Substitutions in a minibinder against a RiboL-PSP-HEPN domain

The target was a RiboL-PSP-HEPN domain-containing protein from Bacillales.

Target sequence: MPKSSAKDFATEMYYEGLYFAEKSKNEEELTLKRRFSRYAIISYATSFEALLNYYLRKETSELKGNQYKDVFNYLEYGRPRYEPPHILNTVRSKLELLGKLTKGDSVAVIKSDAFHTFEEDVIHLRNNILHYAHGNFSEVYGETLHRSAAKGAVATQNLLAEMKEQLNVIPPTFFGVMKRQTNE

Starting binder sequence: DEELERQLEAVQLYMSGFDPNIVEIVKALVRGDELSQEQKDAIRRFLAENEVGALFKEALEELIAEQS

A model of the two together, with the target as the first chain:
């Protein structure tokens, strides 16, 4: 069942990012401002990775034979039945795999300004938030954290636009509002 | 209906830091209301003056073009 569509979960998490980024923007108390900023960053990262997993599941489901079957099995059935292959450990390795599967230019995506902004302001911070150690203190408690949260919505869209151009994927409109989509 | 209301709420959140008058014009466009030329020009100026995300910009430009 390919129901982890971008419209469902990825769209919901993107809207959660919008909600918490707005809360952070309007919050004057620093502890709450950081809290909302972290929630926004986590939400945008979760949204993008869900969408990336959706593309990878779709592409690997269409392959003939056994190549990348471990990727498909994990994305379709999950734990405990299947363990995640190492190629799924990072956003970069997922993008590289997606480029291979779509015969697109993942190097162009990874080198783009859109990717560097998303990696720096969303993914890197999400990783430090979830895997906190004292060396991460300045980023996780930093006074600029809300600025990264404020960039997340546009950074996500710009990265998806780059992927559309370079990896031949069809990104959803997260709003569903801008284009009527047919079921054709 | 329910999907339209959700889409309008998303626009409100996405554009919450911008001029409320522009936000309402964008919402009217999303709702399918026919915009005046002045309203279309206001959206075009907004898109030129602000970095709003490539997919959002493309979608608004297409909706405006469909009314011409």
């Amino acid at each position: 069942m390919p129901k982890s569509s971008a419209k469902d979960f990825a769209t919901e998490m993107y809207y959660e990012g919008l909600y918490f980024a707005e809360k952070s923007k309007n919050e004057e108390e620093l502890t709450l401002k950081r809290r909302f900023s972290r929630y926004a960053i986590i939400s945008y990262a979760t949204s993008f990775e869900a969408l990336l997993n959706y593309y990878l599941r779709k592409e690997t489901s269409e392959l003939k034979g056994n190549q990348y079957k471990d990727v498909f099995n994990y994305l379709e059935y999950g734990r405990p039945r299947y363990e995640p292959p190492h190629i799924l450990n990072t956003v970069r390795s997922k993008l590289e795999l997606l480029g291979k599967l779509t015969k697109g230019d993942s190097v162009a995506v990874i080198k783009s300004d859109a990717f560097h902004t998303f990696e720096e302001d969303v993914i890197h911070l999400r990783n430090n938030i979830l895997h906190y150690a004292h060396g991460n203190f300045s980023e996780v408690y930093g006074e600029t954290l809300h600025r990264s949260a404020a960039k997340g919505a546009v950074a996500t869209q710009n990265l998806l636009a780059e992927m559309k151009e370079q990896l031949n994927v069809i990104p959803p409109t997260f709003f569903g509002v801008m284009k009527r989509q047919t079921n054709e | 209906d329910e999907e339209l209301e959700r889409q309008l709420e998303a626009v409100q959140l996405y554009m919450s830091g911008f001029d409320p008058n522009i936000v309402e014009i964008v919402k009217a466009l999303v709702r399918g209301d026919e915009l005046s030329q002045e309203q279309k020009d206001a959206i075009r100026r907004f898109l030129a003056e602000n970095e709003v995300g490539a997919l959002f910009k493309e979608a608004l430009e297409e909706l405006i073009a469909e009314q011409s």

All structures and effects described here came from computational prediction and may differ from what real molecules do.

The first mutant of the starting template changed binder arginine 6 to histidine, leucine 13 to lysine and glutamate 62 to threonine. On the target, Arg6 had rested against Tyr15, Leu13 had touched Leu18, and Glu62 had formed a salt bridge with Lys179. Predicted binding was essentially unchanged, so the template stayed. His6 only grazed target Tyr15, Lys13 reached Leu18, Tyr19 and Glu22, and Thr62 met Met178. Gains and losses may have cancelled.

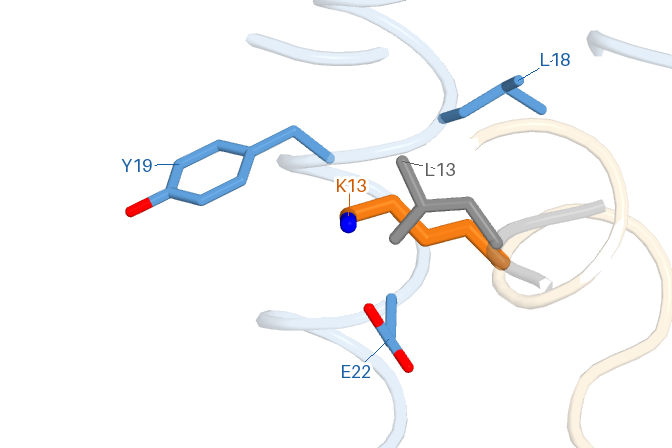
Leucine 13 to lysine beside target Leu18, Tyr19 and Glu22, with the old side chain gray, the new one orange and target residues blue. Dashes in these pictures mark polar contacts in a single prediction; some don't hold up in repeat predictions, and the text doesn't count them.

Next, binder phenylalanine 56 was changed to aspartate. Its ring had lain against target Met178, and its backbone had hydrogen bonded to Gln157. The substitution was predicted to weaken binding, and the mutant could not be placed reliably. Aspartate has the same backbone groups, so the likelier problem was trading a hydrophobic ring for a charge.

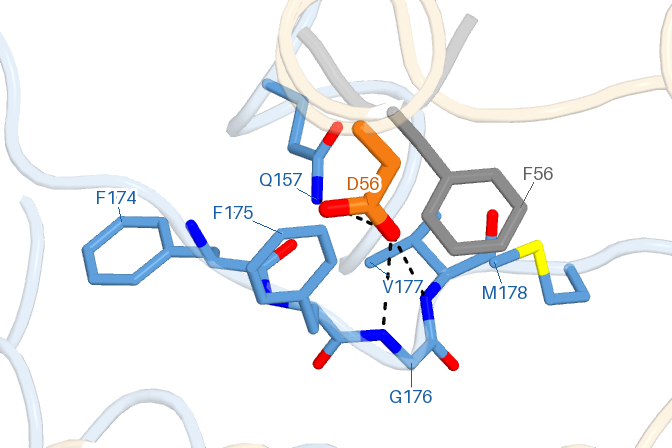
Phenylalanine 56 to aspartate, with target Gln157 and Phe174 through Met178.

Binder glycine 53, a loop residue lightly touching target Val154, Gln157 and Asn158, was changed to leucine. Predicted binding weakened sharply, and the binder's position became uncertain. Glycine fits tight spaces and adopts backbone angles that other residues resist, and either property could have mattered here.

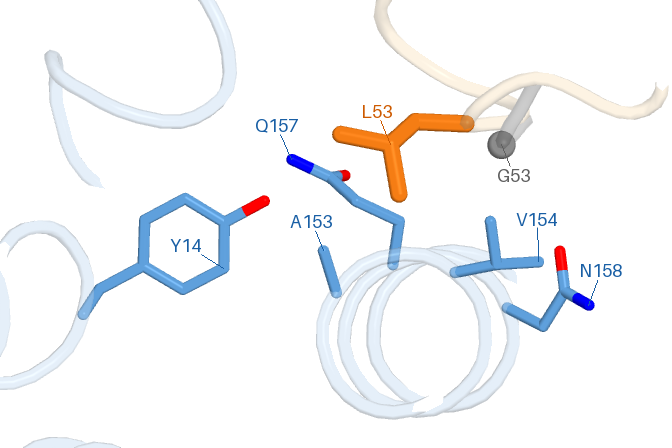
Glycine 53 to leucine near target Val154, Gln157 and Asn158.

Another mutant combined binder valine 52 to alanine, alanine 54 to leucine and phenylalanine 56 to tyrosine. Val52 had brushed target Val154, the Ala54 backbone had hydrogen bonded to Asn158, and Phe56 had contacted Gln157 and Met178. Together they were predicted to weaken binding greatly, leaving no dependable arrangement. The start of helix 4 may have been crowded, but no single substitution could be blamed.

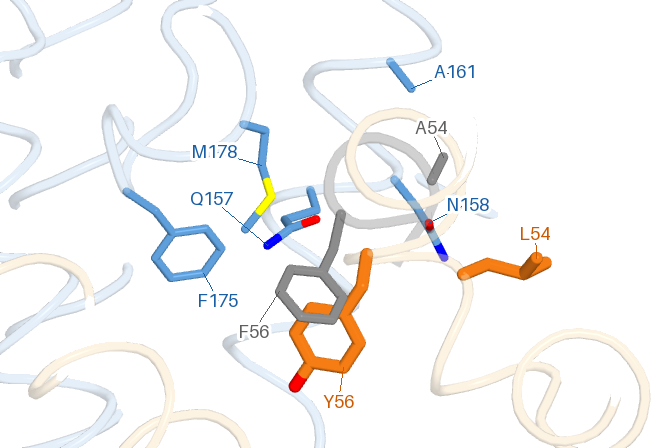
Phenylalanine 56 to tyrosine and alanine 54 to leucine, laid onto the template's pose near target Gln157, Asn158 and Met178.

Binder glycine 53, at the edge of target Val154, Gln157 and Asn158, was then changed to serine. A large weakening of binding was predicted, with no trustworthy placement. Since little serine fared as badly as bulky leucine, this loop position probably needed to have no side chain at all.

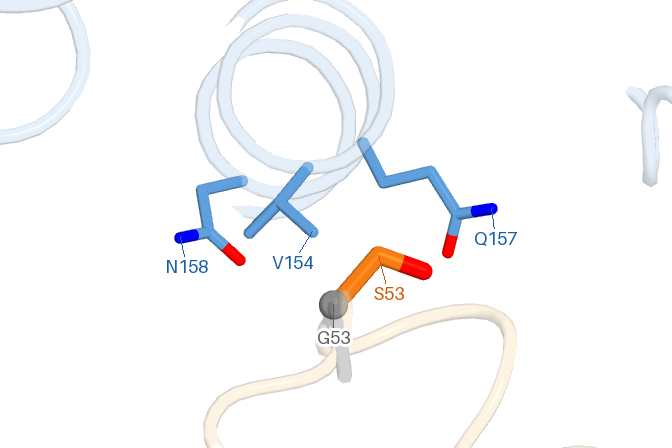
Glycine 53 to serine, laid onto the template's pose beside target Val154, Gln157 and Asn158.

Binder tyrosine 14 to proline, leucine 55 to valine and leucine 60 to arginine came together. Tyr14 had touched target Ala153 and hydrogen bonded to Gln157, Leu55 had nestled among Gln157, Leu160, Ala161 and Pro171, and Leu60 had skimmed Met178. This mutant was predicted to bind far more weakly, and its docking was unresolved. Proline disrupts helices, valine has less reach than leucine, and arginine adds charge, so any could have contributed.

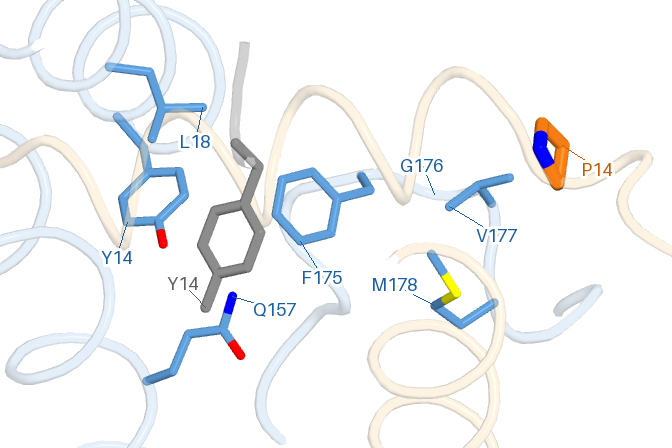
Tyrosine 14 to proline, laid onto the template's pose near target Tyr14, Leu18, Gln157 and Phe175.

The next mutant changed binder arginine 6 to threonine, valine 30 to tryptophan and alanine 54 to tyrosine. The old residues had respectively leaned on target Tyr15, grazed Met178 and made a backbone hydrogen bond to Asn158. The set was predicted to weaken binding. With no reliable geometry, the cause stayed unclear, although large rings in place of small side chains may have been hard to accommodate.

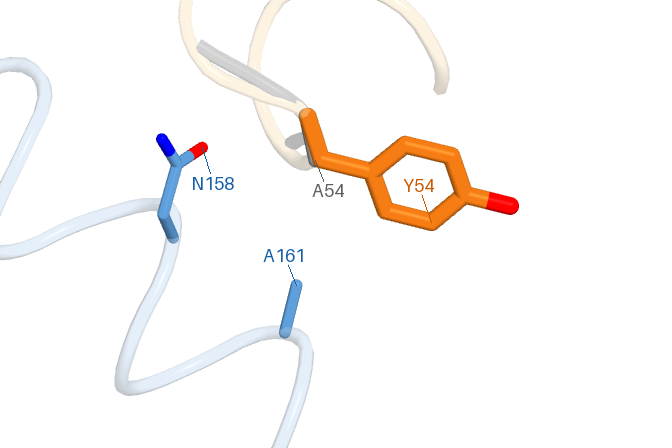
Alanine 54 to tyrosine beside target Asn158 and Ala161.

Binder tyrosine 14, which lay against target Ala153 and Gln157 and hydrogen bonded to the latter, was changed to phenylalanine. This was predicted to strengthen binding, and the mutant became the template. The hydrogen bond disappeared, while the ring settled among target Leu18, Ala153, Val154 and Phe175. Binder Leu63 also met target Val177. Burying a hydroxyl means stripping away its water, so this largely nonpolar site probably suited the plain ring better.

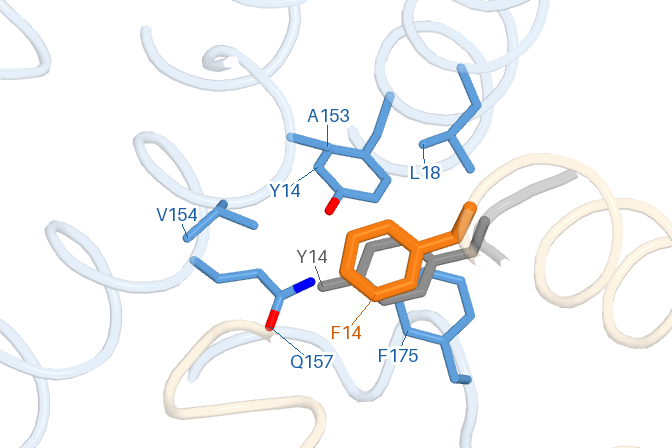
Tyrosine 14 to phenylalanine among target Leu18, Ala153, Val154, Gln157 and Phe175.

On this template, binder leucine 55 was changed to alanine. The leucine had contacted target Gln157, Leu160, Ala161 and Pro171, with a backbone hydrogen bond to Gln157. The prediction was much weaker binding, without a well-defined complex. A methyl group probably left this hydrophobic hollow unfilled, which would also fit the earlier result for the mutant containing valine here.

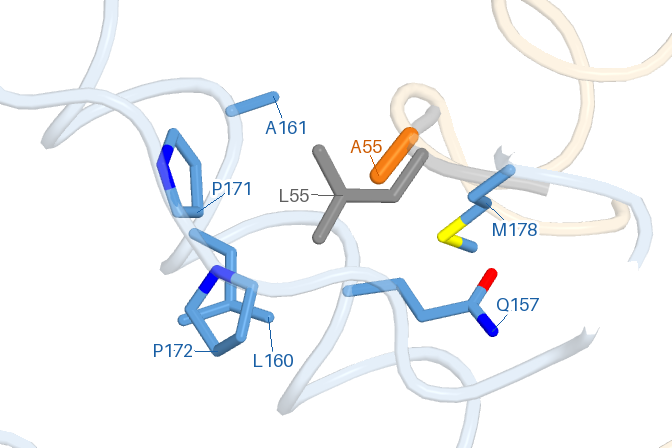
Leucine 55 to alanine beside target Gln157, Leu160, Ala161 and Pro171.

Binder alanine 10, tucked against target Tyr15 and Phe175, was changed to glutamate. The substitution was predicted to weaken binding severely, and no convincing placement emerged. A longer, charged side chain was probably a poor match for a close approach to aromatic rings.

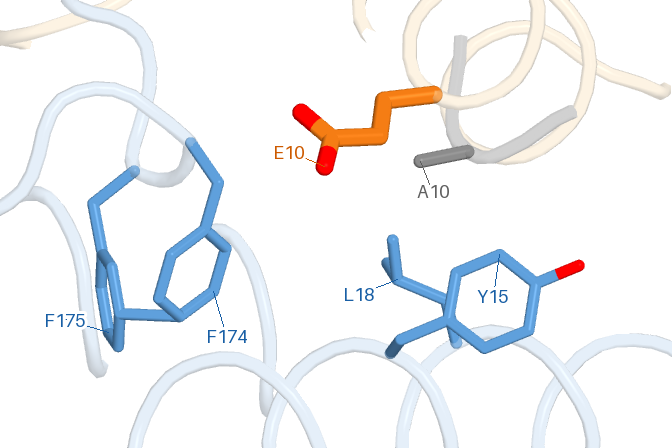
Alanine 10 to glutamate near target Tyr15, Leu18, Phe174 and Phe175.

Binder leucine 4 to tyrosine, arginine 6 to tyrosine and alanine 59 to glycine were tried together. Only Arg6 had made steady contact, with target Tyr15. The combination was predicted to strengthen binding and was carried forward as the template. Tyr4 lay against target Arg180, Tyr6 met Tyr15 and Phe174, and Gly59 brushed Val177. Binder Glu3 and Gln7 reached target Met178, and Gln7 also touched Phe174, although binder Ala10 and Val11 lost contacts. Broader aromatic packing was a plausible reason, but no substitution was isolated.

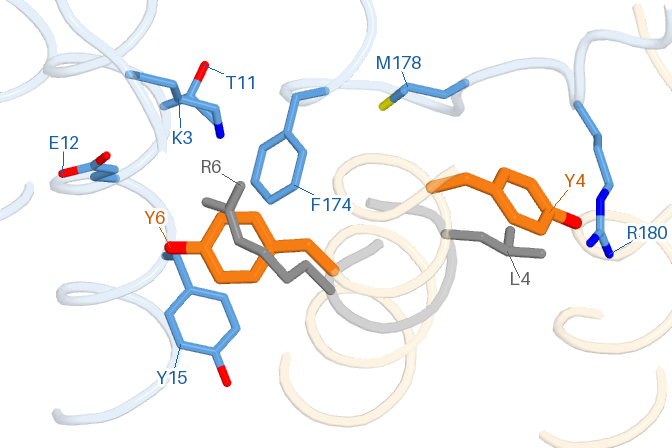
Arginine 6 to tyrosine and leucine 4 to tyrosine, with target Tyr15, Phe174, Met178 and Arg180.

Binder valine 11, by then without a steady target contact, was changed to leucine. Stronger binding was predicted, making this mutant the template. Leu11 itself only grazed target Gly176, but binder Tyr6, Ala10 and Phe14 gained contact with target Pro2, Tyr15 and Gln157, respectively. Binder Val30 and Glu66 lost some packing. Leucine favors helices more than valine does, so it may have helped indirectly by seating helix 1.

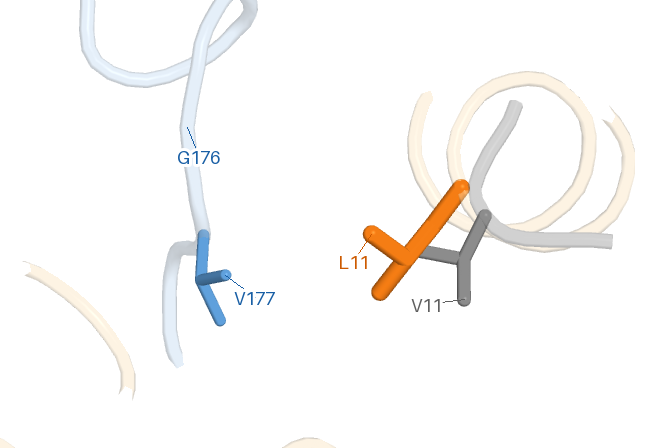
Valine 11 to leucine near target Gly176 and Val177.

The following mutant changed binder glutamine 7 to glutamate, leucine 13 to serine and alanine 54 to proline. Gln7 had touched target Phe174 and Met178, Leu13 had spanned Tyr15, Leu18, Tyr19 and Glu22, and Ala54 had hydrogen bonded to Asn158 through its backbone. Predicted binding became far weaker. Glu7 shifted to target Tyr15, Ser13 hydrogen bonded to Glu22 but left both tyrosines, and Pro54, lacking an amide hydrogen, lost the bond to Asn158. New polar contacts apparently could not repay the combined losses.

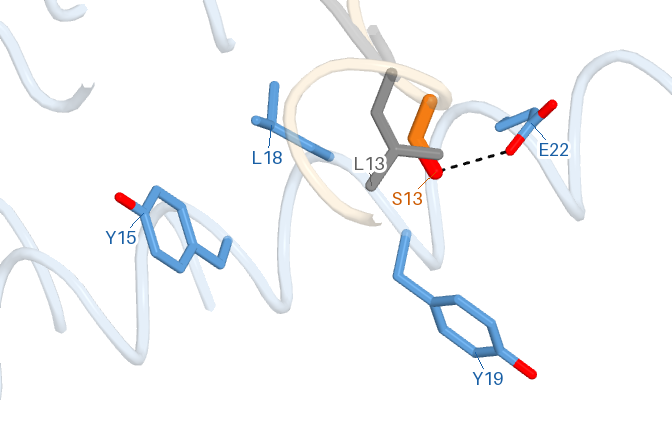
Leucine 13 to serine beside target Tyr15, Leu18, Tyr19 and Glu22.

Binder glutamate 9 to glutamine, alanine 10 to serine and glutamate 58 to lysine were also combined. Glu9 had hydrogen bonded to target Tyr15, Ala10 had touched Tyr15 and Phe174, and Glu58 had formed a salt bridge with Lys164. These were predicted to weaken binding substantially. Gln9 and Ser10 kept the old contacts, whereas Lys58 had no steady partner. Reversing the charge beside target Lys164 was one likely cost, though lost charge at position 9 or added polarity at 10 could also have mattered.

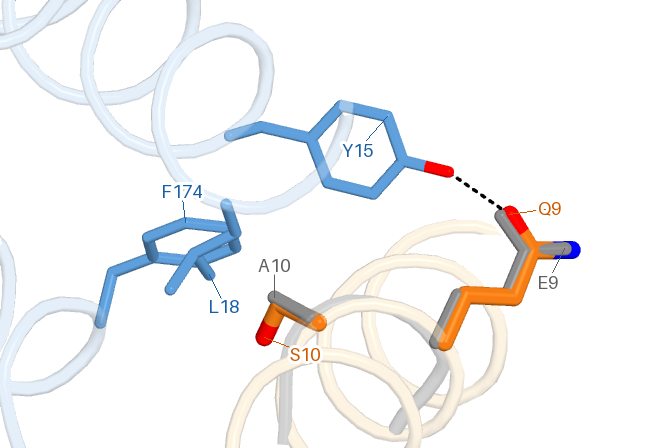
Alanine 10 to serine and glutamate 9 to glutamine, with target Tyr15, Leu18 and Phe174.

Binder tyrosine 6, in contact with target Pro2, Tyr15 and Phe174, was changed to tryptophan. Predicted binding held about level, and the template was retained. Trp6 kept target Tyr15 and Phe174 and exchanged Pro2 for Thr11 and Glu12, while binder Gln7 and Ala10 lost some packing. The larger ring seemed to redistribute contact without a net benefit.

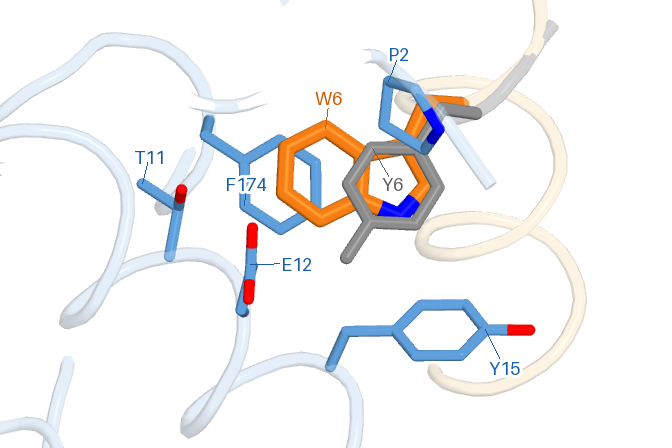
Tyrosine 6 to tryptophan among target Pro2, Thr11, Glu12, Tyr15 and Phe174.

Binder glutamate 9, hydrogen bonded to target Tyr15, was changed to aspartate. This was predicted to leave binding much the same, so glutamate stayed. The shorter Asp9 still touched target Tyr15 but without the hydrogen bond, suggesting that the bond itself was dispensable.

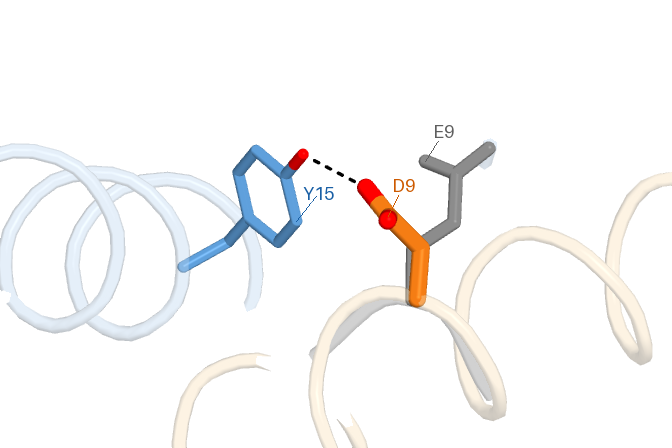
Glutamate 9 to aspartate beside target Tyr15.

Another mutant carried binder tyrosine 6 to isoleucine, glutamine 7 to arginine and alanine 54 to methionine. Tyr6 had met target Pro2, Tyr15 and Phe174, Gln7 had met Phe174 and Met178, and Ala54 had touched and hydrogen bonded to Asn158. A marked weakening of binding was predicted. Ile6 kept only target Tyr15, Arg7 touched Tyr15 and Met178, and Met54 preserved the backbone bond. Losing contact with target Phe174 may have mattered, as may the broken salt bridge between binder Asp1 and target Arg180.

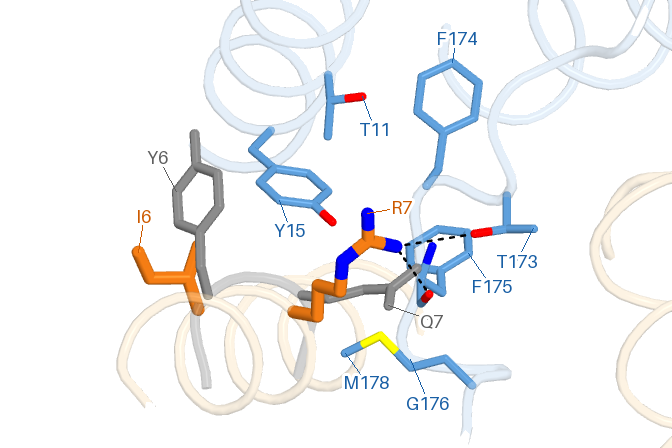
Glutamine 7 to arginine and tyrosine 6 to isoleucine, with target Tyr15, Phe174 and Met178.

Binder glutamate 9, with its hydrogen bond to target Tyr15, was changed to valine. The substitution was predicted to weaken binding greatly. Val9 still touched target Tyr15, while binder Tyr6 left Pro2 and Phe14 left Gln157. Aspartate had shed the same hydrogen bond harmlessly, so the direct contacts did not explain this result. Losing the negative charge, or placing a beta-branched residue in the helix, may have been responsible.

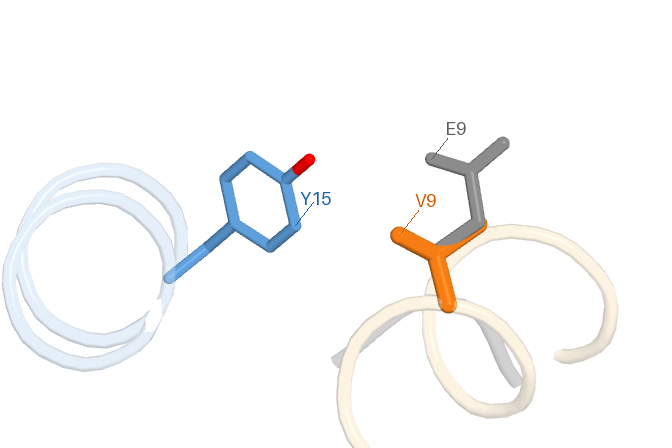
Glutamate 9 to valine beside target Tyr15.

The best design overall was the template carrying tyrosine 14 to phenylalanine, leucine 4 to tyrosine, arginine 6 to tyrosine, alanine 59 to glycine and valine 11 to leucine. It was predicted to bind far more strongly than the start, with a confidently modelled interface.

Final binder sequence: DEEYEYQLEALQLFMSGFDPNIVEIVKALVRGDELSQEQKDAIRRFLAENEVGALFKEGLEELIAEQS

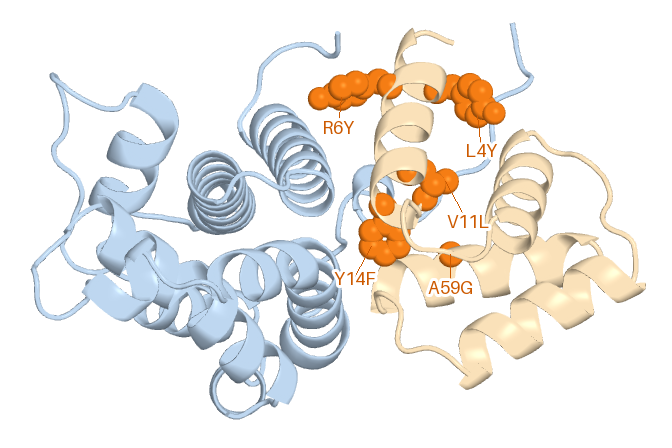
The final complex, with the target pale blue, the binder pale orange and side chains that differ from the start as orange spheres.

The predictions favored an interface carried by binder helices 1 and 4. In helix 1, they favored phenylalanine at 14 against target Leu18, Ala153 and Val154, a small alanine at 10 against Tyr15 and Phe174, leucine at 11 and an acidic residue at 9. Tyrosine and tryptophan served about equally at 6. Tyr4, Gln7 and Leu13 also contacted the target, but were only varied in combinations.

Around the start of helix 4, the predictions favored glycine at binder position 53, leucine at 55 to fill the hollow by target Leu160, Ala161 and Pro171, and phenylalanine at 56. Backbone hydrogen bonds to target Gln157 and Asn158 and the salt bridge from binder Glu58 to target Lys164 appeared worth keeping. The predictions disfavored a side chain at binder position 53, a shortened one at 55, negative charge at 10 or 56, and valine at 9. Every mutant that replaced binder Ala54 also had weaker predicted binding, though each carried other substitutions.